Student: The target is a DUF3194 domain-containing protein from Halobacteria: MVDTETYTIEGPDGDTDELELPEGLVDTLAEQGEAPTTVVAEIALLSFVQRSHAIVHHAEGEVPADLEAINEKAEALFEERFGMTFEEATGHSH

The starting minibinder is: QEYISIAEFVYEYDKSLLSLLKDPTFRRALKEAYKKILGGEEYYFDEEDEEGFVYLYMPRDVAILVFIVALRAYIKELKRAQ

Every structure and outcome here is computed from models, not measured.

What happens with the binder swaps S16D, L65F and Y74H?

Tutor: S16 hydrogen-bonds to target H58, L65 has no lasting contact, and Y74 grazes target A89. The predicted effect is positive, making this the parent sequence. On the target, D16 meets H53 and hydrogen-bonds to H92, F65 rests against I43, and H74 hydrogen-bonds to the A89 backbone. Any of these could contribute.

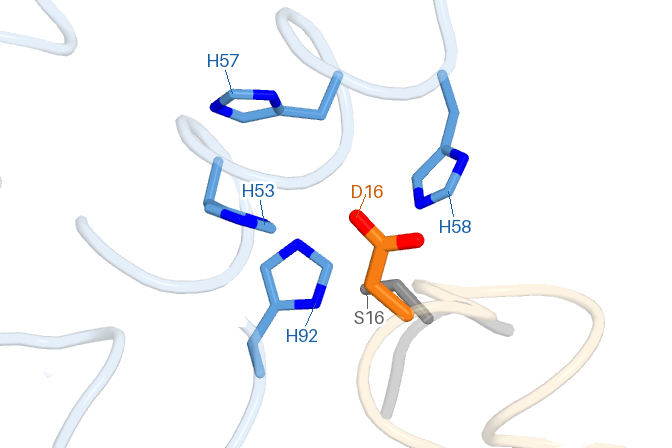
S16D near target H53, H57, H58 and H92, with the old side chain gray, the new one orange and target residues blue. In every panel, a dashed line is a polar contact in that particular model; some don't hold up in repeat predictions, and the text doesn't count them.

Student: What about L20E, F65I and K79L?

Tutor: Those binder residues touch target T90, I43 and M84, respectively. This step's predicted effect is negative. E20 adds a hydrogen bond to the target's G91 backbone and L79 reaches F82, but I65 nearly loses I43. Binder D14 and D16 also let go of target H53, so the losses may outweigh the gains.

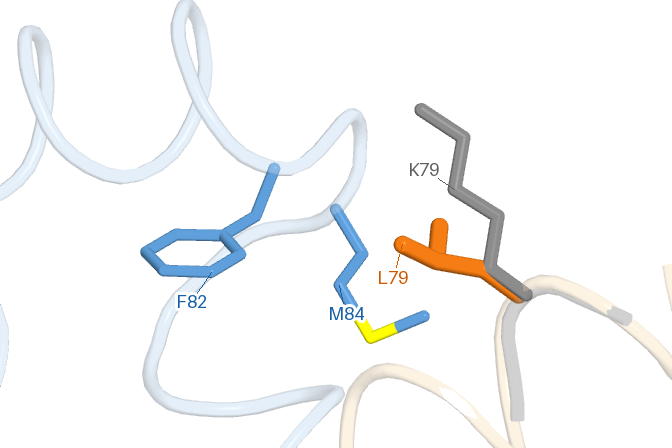
K79L beside target F82 and M84.

Student: And I68M, R72Q and L78Y together?

Tutor: I68 lies against target I43, L46, S47 and Q50, and L78 against M84 and A89. R72 forms salt bridges with target E34 and E42. The predicted effect is strongly negative. The binder has no reliable placement, so its new contacts cannot be read. Removing the charge that pairs with two glutamates is one plausible cause.

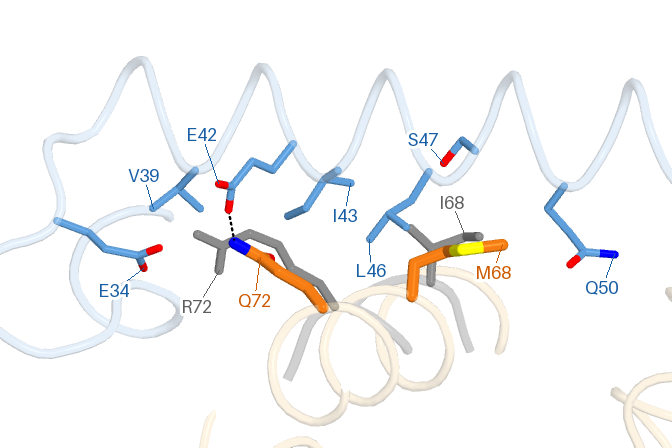
R72Q and I68M among target E34, V39, E42, I43, L46, S47 and Q50.

Student: What does Y13M do alone?

Tutor: Y13 touches target Q50 and R51, hydrogen-bonding to Q50. The swap has a positive predicted effect and joins the parent sequence. M13 keeps only a Q50 contact, while binder D14 settles against target H58 and binder S19 hydrogen-bonds to the T90 backbone. A slimmer, flexible side chain may let its neighbors sit better.

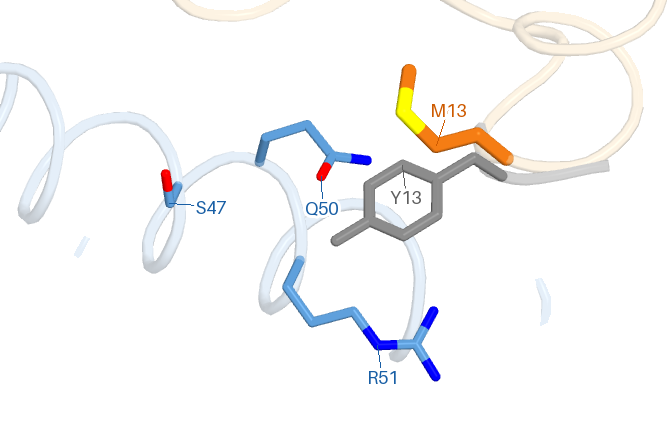
Y13M near target S47, Q50 and R51.

Student: How does V54A fare?

Tutor: Binder V54 sits in a loop, with no regular target contact. The predicted effect is neutral, so valine stays. Alanine makes no contact either, and a new hydrogen bond from binder D16 to target H94 brings no evident benefit.

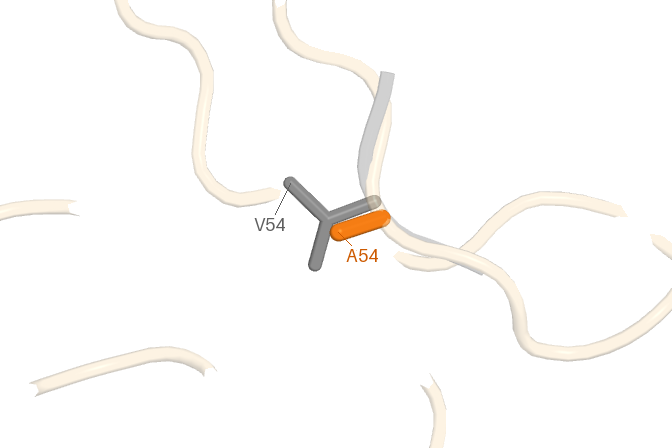
V54A, with no target residue close enough to draw.

Student: What if the swap is I68E?

Tutor: I68, on the binder's fourth helix, spans target I43, L46, S47 and Q50. Here the predicted effect is negative. Glutamate retains only L46 and S47, and its charge probably suits this largely nonpolar patch poorly.

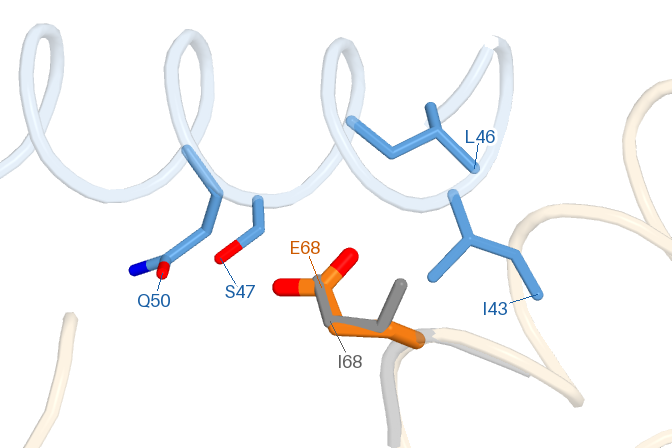
I68E facing target I43, L46, S47 and Q50.

Student: And I68F?

Tutor: Replacing the same isoleucine with an aromatic ring also gives a negative predicted effect. F68 touches target L46, S47 and Q50 but misses I43, and binder D14 and K15 lose contact with target H58. Being hydrophobic seems insufficient, perhaps because the ring is too bulky.

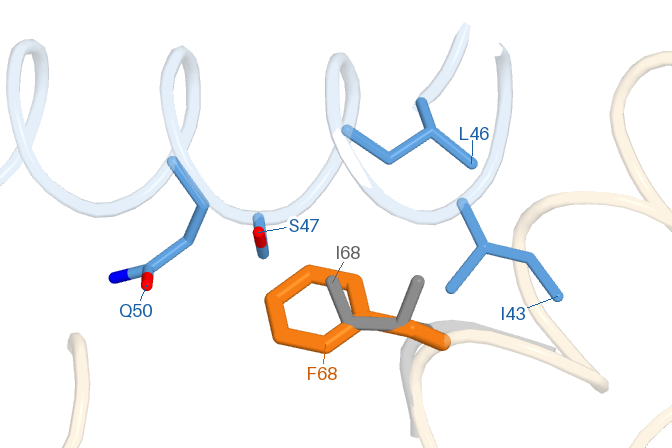
I68F facing target I43, L46, S47 and Q50.

Student: What comes of K36S, I68Q and K79Y?

Tutor: K36 hydrogen-bonds to the target's T28 backbone, I68 covers the patch around L46, and K79 lies along F82 and M84. The predicted effect is negative, and large. Q68 keeps only target L46, while S36 and Y79 make just glancing contacts. Three sites loosen together, so no single swap takes the blame.

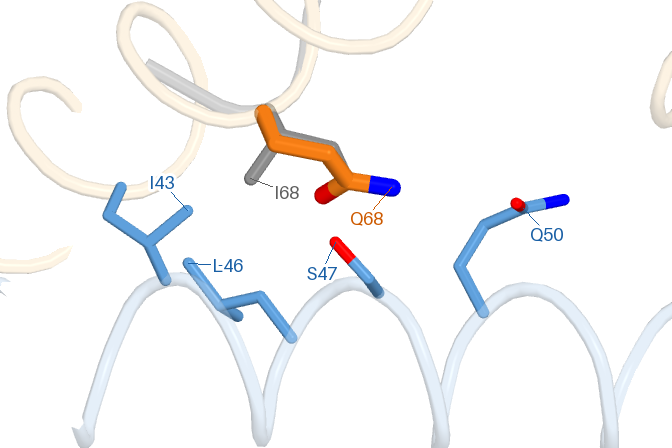
I68Q near target I43, L46, S47 and Q50.

Student: What about I68L?

Tutor: Trading isoleucine for its isomer on that patch is predicted to be neutral, and the parent sequence keeps I68. Leucine touches target L46 and S47, while binder R72 picks up I43. Since leucine also gives up I43, that loss alone cannot explain the other swaps here. A medium-sized aliphatic side chain seems to be what matters.

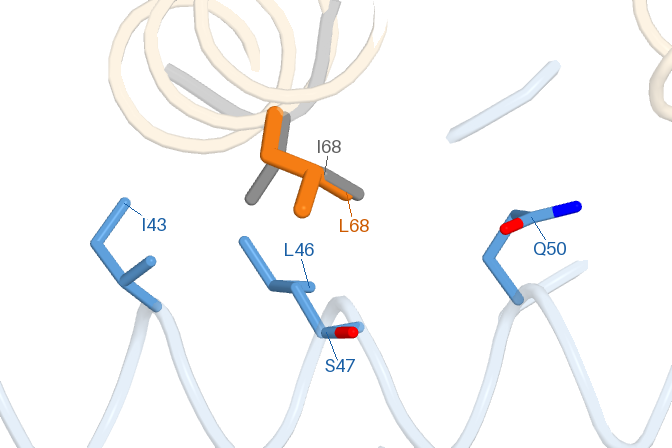
I68L near target I43, L46, S47 and Q50.

Student: How do K15P, S19P and F45Y do?

Tutor: In the binder's second helix, K15 hydrogen-bonds through its backbone to target H58, and S19 bonds to the target's T90 backbone. F45, in a loop, has no stable contact. The predicted effect is positive, and all three enter the parent sequence. P15 leans on H58, P19 skims target T90 and G91, and Y45 stays off the interface. With both hydrogen bonds gone, the contacts don't explain the gain, though proline might usefully stiffen the backbone.

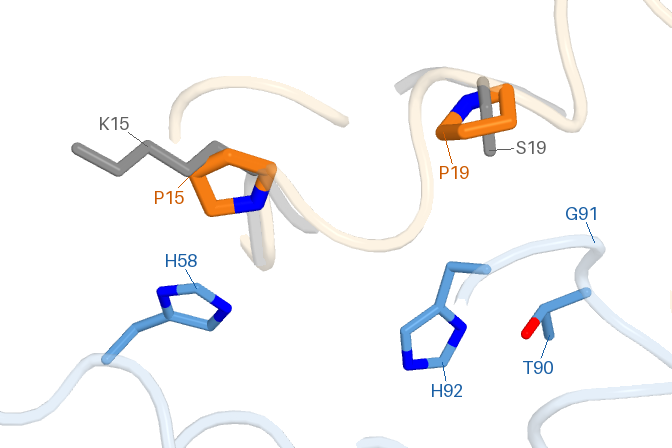
S19P and K15P near target H58, T90, G91 and H92.

Student: And P24E?

Tutor: P24, in the binder's third helix, doesn't engage the target. The predicted effect is negligible, so proline remains. Glutamate finds no target partner either.

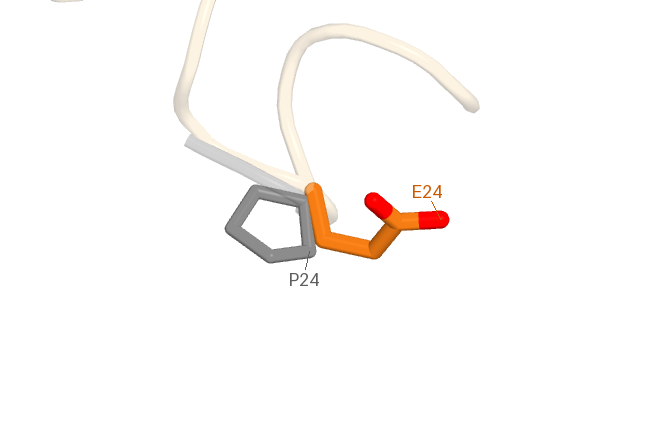
P24E, with no target residue within drawing range.

Student: What does Y43M do?

Tutor: Binder Y43 is a loop residue away from the interface. This step is predicted to be neutral and isn't carried forward. Methionine likewise stays clear of the target, which probably explains the indifference.

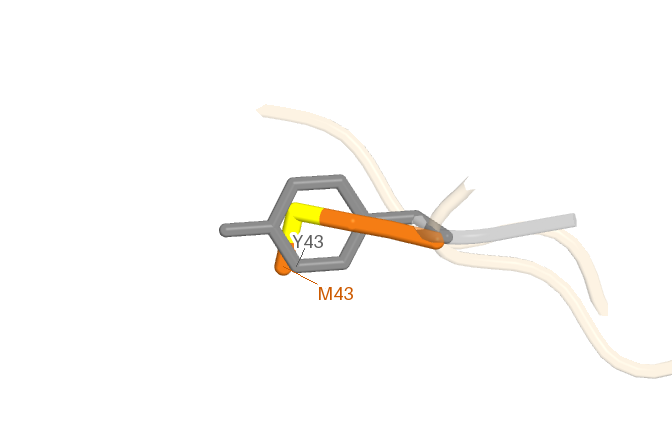
Y43M, with no target residue near enough to show.

Student: What about L20M, K36E and L78F?

Tutor: L20 touches target T90, K36 touches T28, and L78 touches M84. A large negative effect is predicted. M20 and F78 keep their partners, while E36 only brushes target T28 and L29. Reversing a charge against this acidic target may hurt, but that swap isn't isolated.

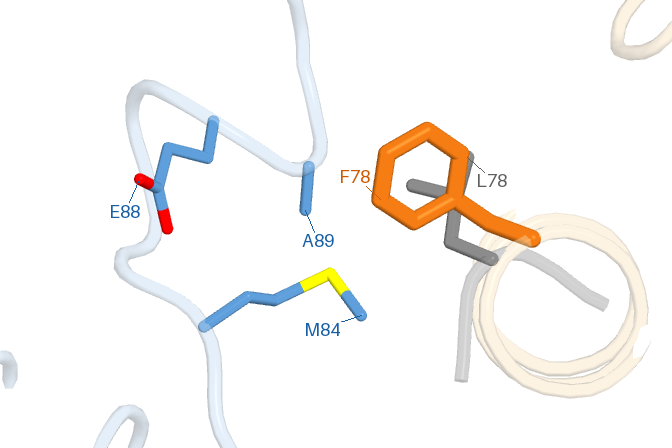
L78F near target M84, E88 and A89.

Student: And K36N, I68L and H74F?

Tutor: K36 meets target T28, I68 meets I43, L46 and S47, and H74 hydrogen-bonds to the A89 backbone. Together the swaps have a negative predicted effect. L68 retains L46 and S47, N36 hardly reaches T28, and F74 cannot make the hydrogen bond. I68L was neutral in an earlier parent sequence, so the other two are likelier causes.

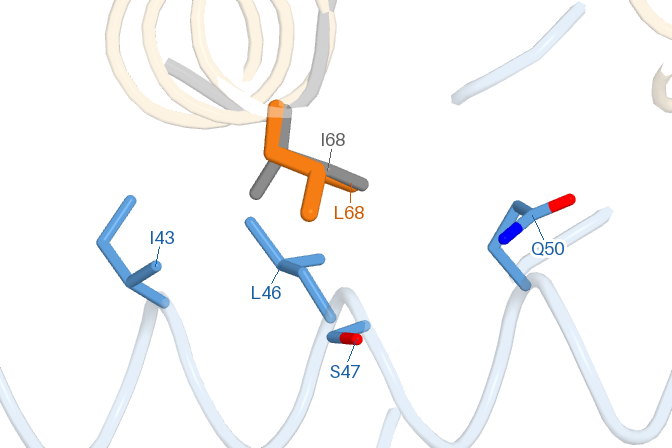
I68L beside target I43, L46, S47 and Q50.

Student: What follows from R72Q, I75L and R80Q?

Tutor: R72 pairs with target E34 and E42, and R80 with E31. I75 nestles among target L46, F78, F82, M84 and A89. The predicted effect is sharply negative. L75 keeps those neighbors, but Q72 just rests on target I43 and L46, and Q80 holds E31 by a hydrogen bond only. The missing salt bridges are the likely cost.

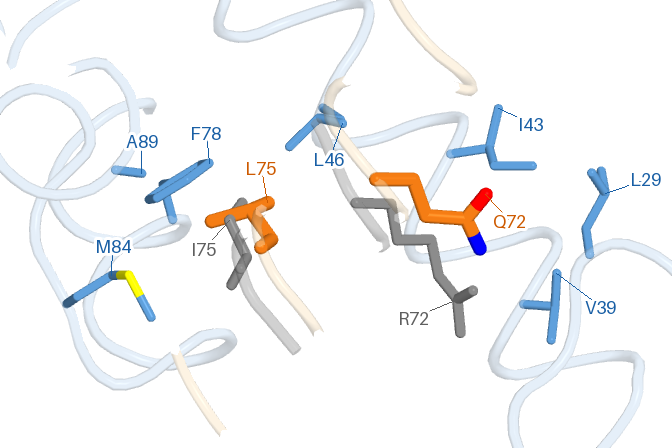
I75L and R72Q among target L29, V39, I43, L46, F78, M84 and A89.

Student: How about L17F, L20F and R80L?

Tutor: Both leucines touch target T90, L17 also touches F86, and R80 forms its salt bridge with E31. The predicted effect is negative by a wide margin. The phenylalanines keep the same partners, while L80 leaves the target. The lost charge pair may be responsible, though crowding by the rings is possible too.

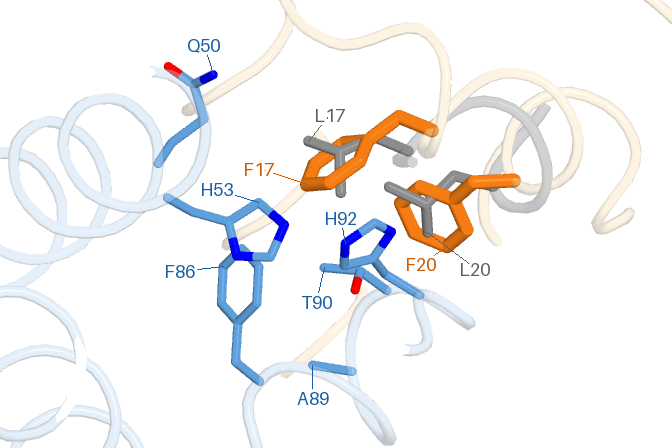
L17F and L20F near target Q50, H53, F86, A89, T90 and H92.

Student: And L20N, R72N and K79Y?

Tutor: L20 sits on target T90, R72 bridges E34 and E42, and K79 runs along F82 and M84. This step has a strongly negative predicted effect. N20 still meets T90, but N72 and Y79 make only faint contacts, and binder H74 loses its hydrogen bond. Short, uncharged asparagine cannot replace the salt bridges, which probably contributes.

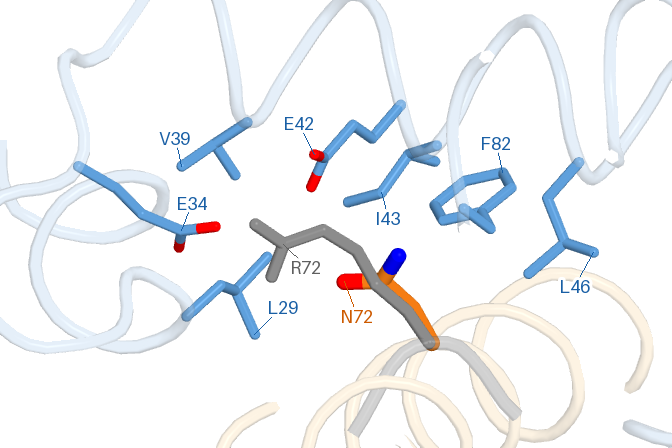
R72N among target L29, E34, V39, E42, I43, L46 and F82.

Student: What does I64P do?

Tutor: I64, in the binder's fourth helix, only grazes target Q50. The predicted effect is neutral, leaving the parent sequence unchanged. Proline loses that touch, which apparently counts for little.

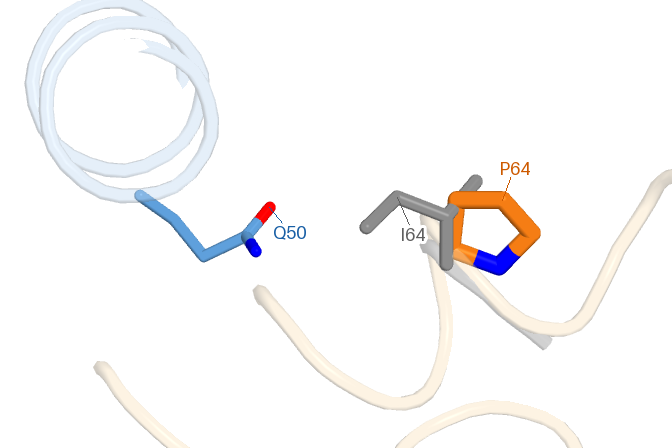
I64P near target Q50.

Student: Which design is best overall?

Tutor: The one carrying Y13M, K15P, S16D, S19P, F45Y, L65F and Y74H. It is predicted to be far better than the start, with a confidently modelled interface: QEYISIAEFVYEMDPDLLPLLKDPTFRRALKEAYKKILGGEEYYYDEEDEEGFVYLYMPRDVAIFVFIVALRAHIKELKRAQ

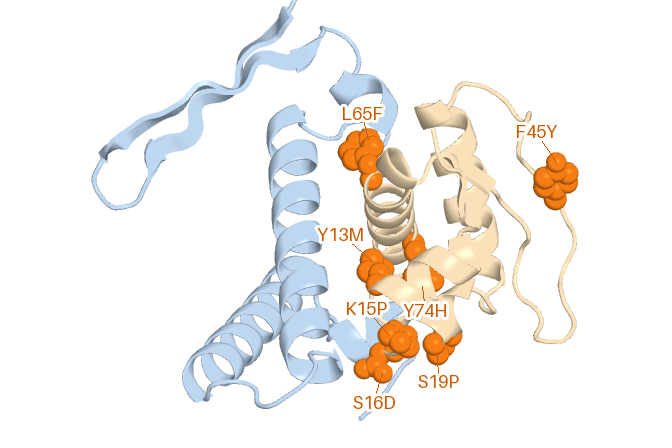
The final complex, with the target pale blue, the binder pale orange and side chains that differ from the start as orange spheres.

Student: What does this target want from a binder?

Tutor: The predictions favor a nonpolar core flanked by positive charge on the binder's fourth helix. Position 68 suits isoleucine or leucine against target L46 and S47, while I75 fills the hydrophobic cluster around F78, F82 and M84. Binder R72, K76 and R80 pair with target E31, E34 and E42, and H74 bonds to the A89 backbone.

Nearby, the favored binder presents D14 and D16 to target H53 and H58, L17 and L20 to T90, and methionine rather than tyrosine at 13 to Q50.

The predictions argue against glutamate or phenylalanine at binder position 68. They also discourage replacing K36, R72, K79 or R80, though that evidence comes only from combined swaps. Single swaps away from the interface offer little predicted gain.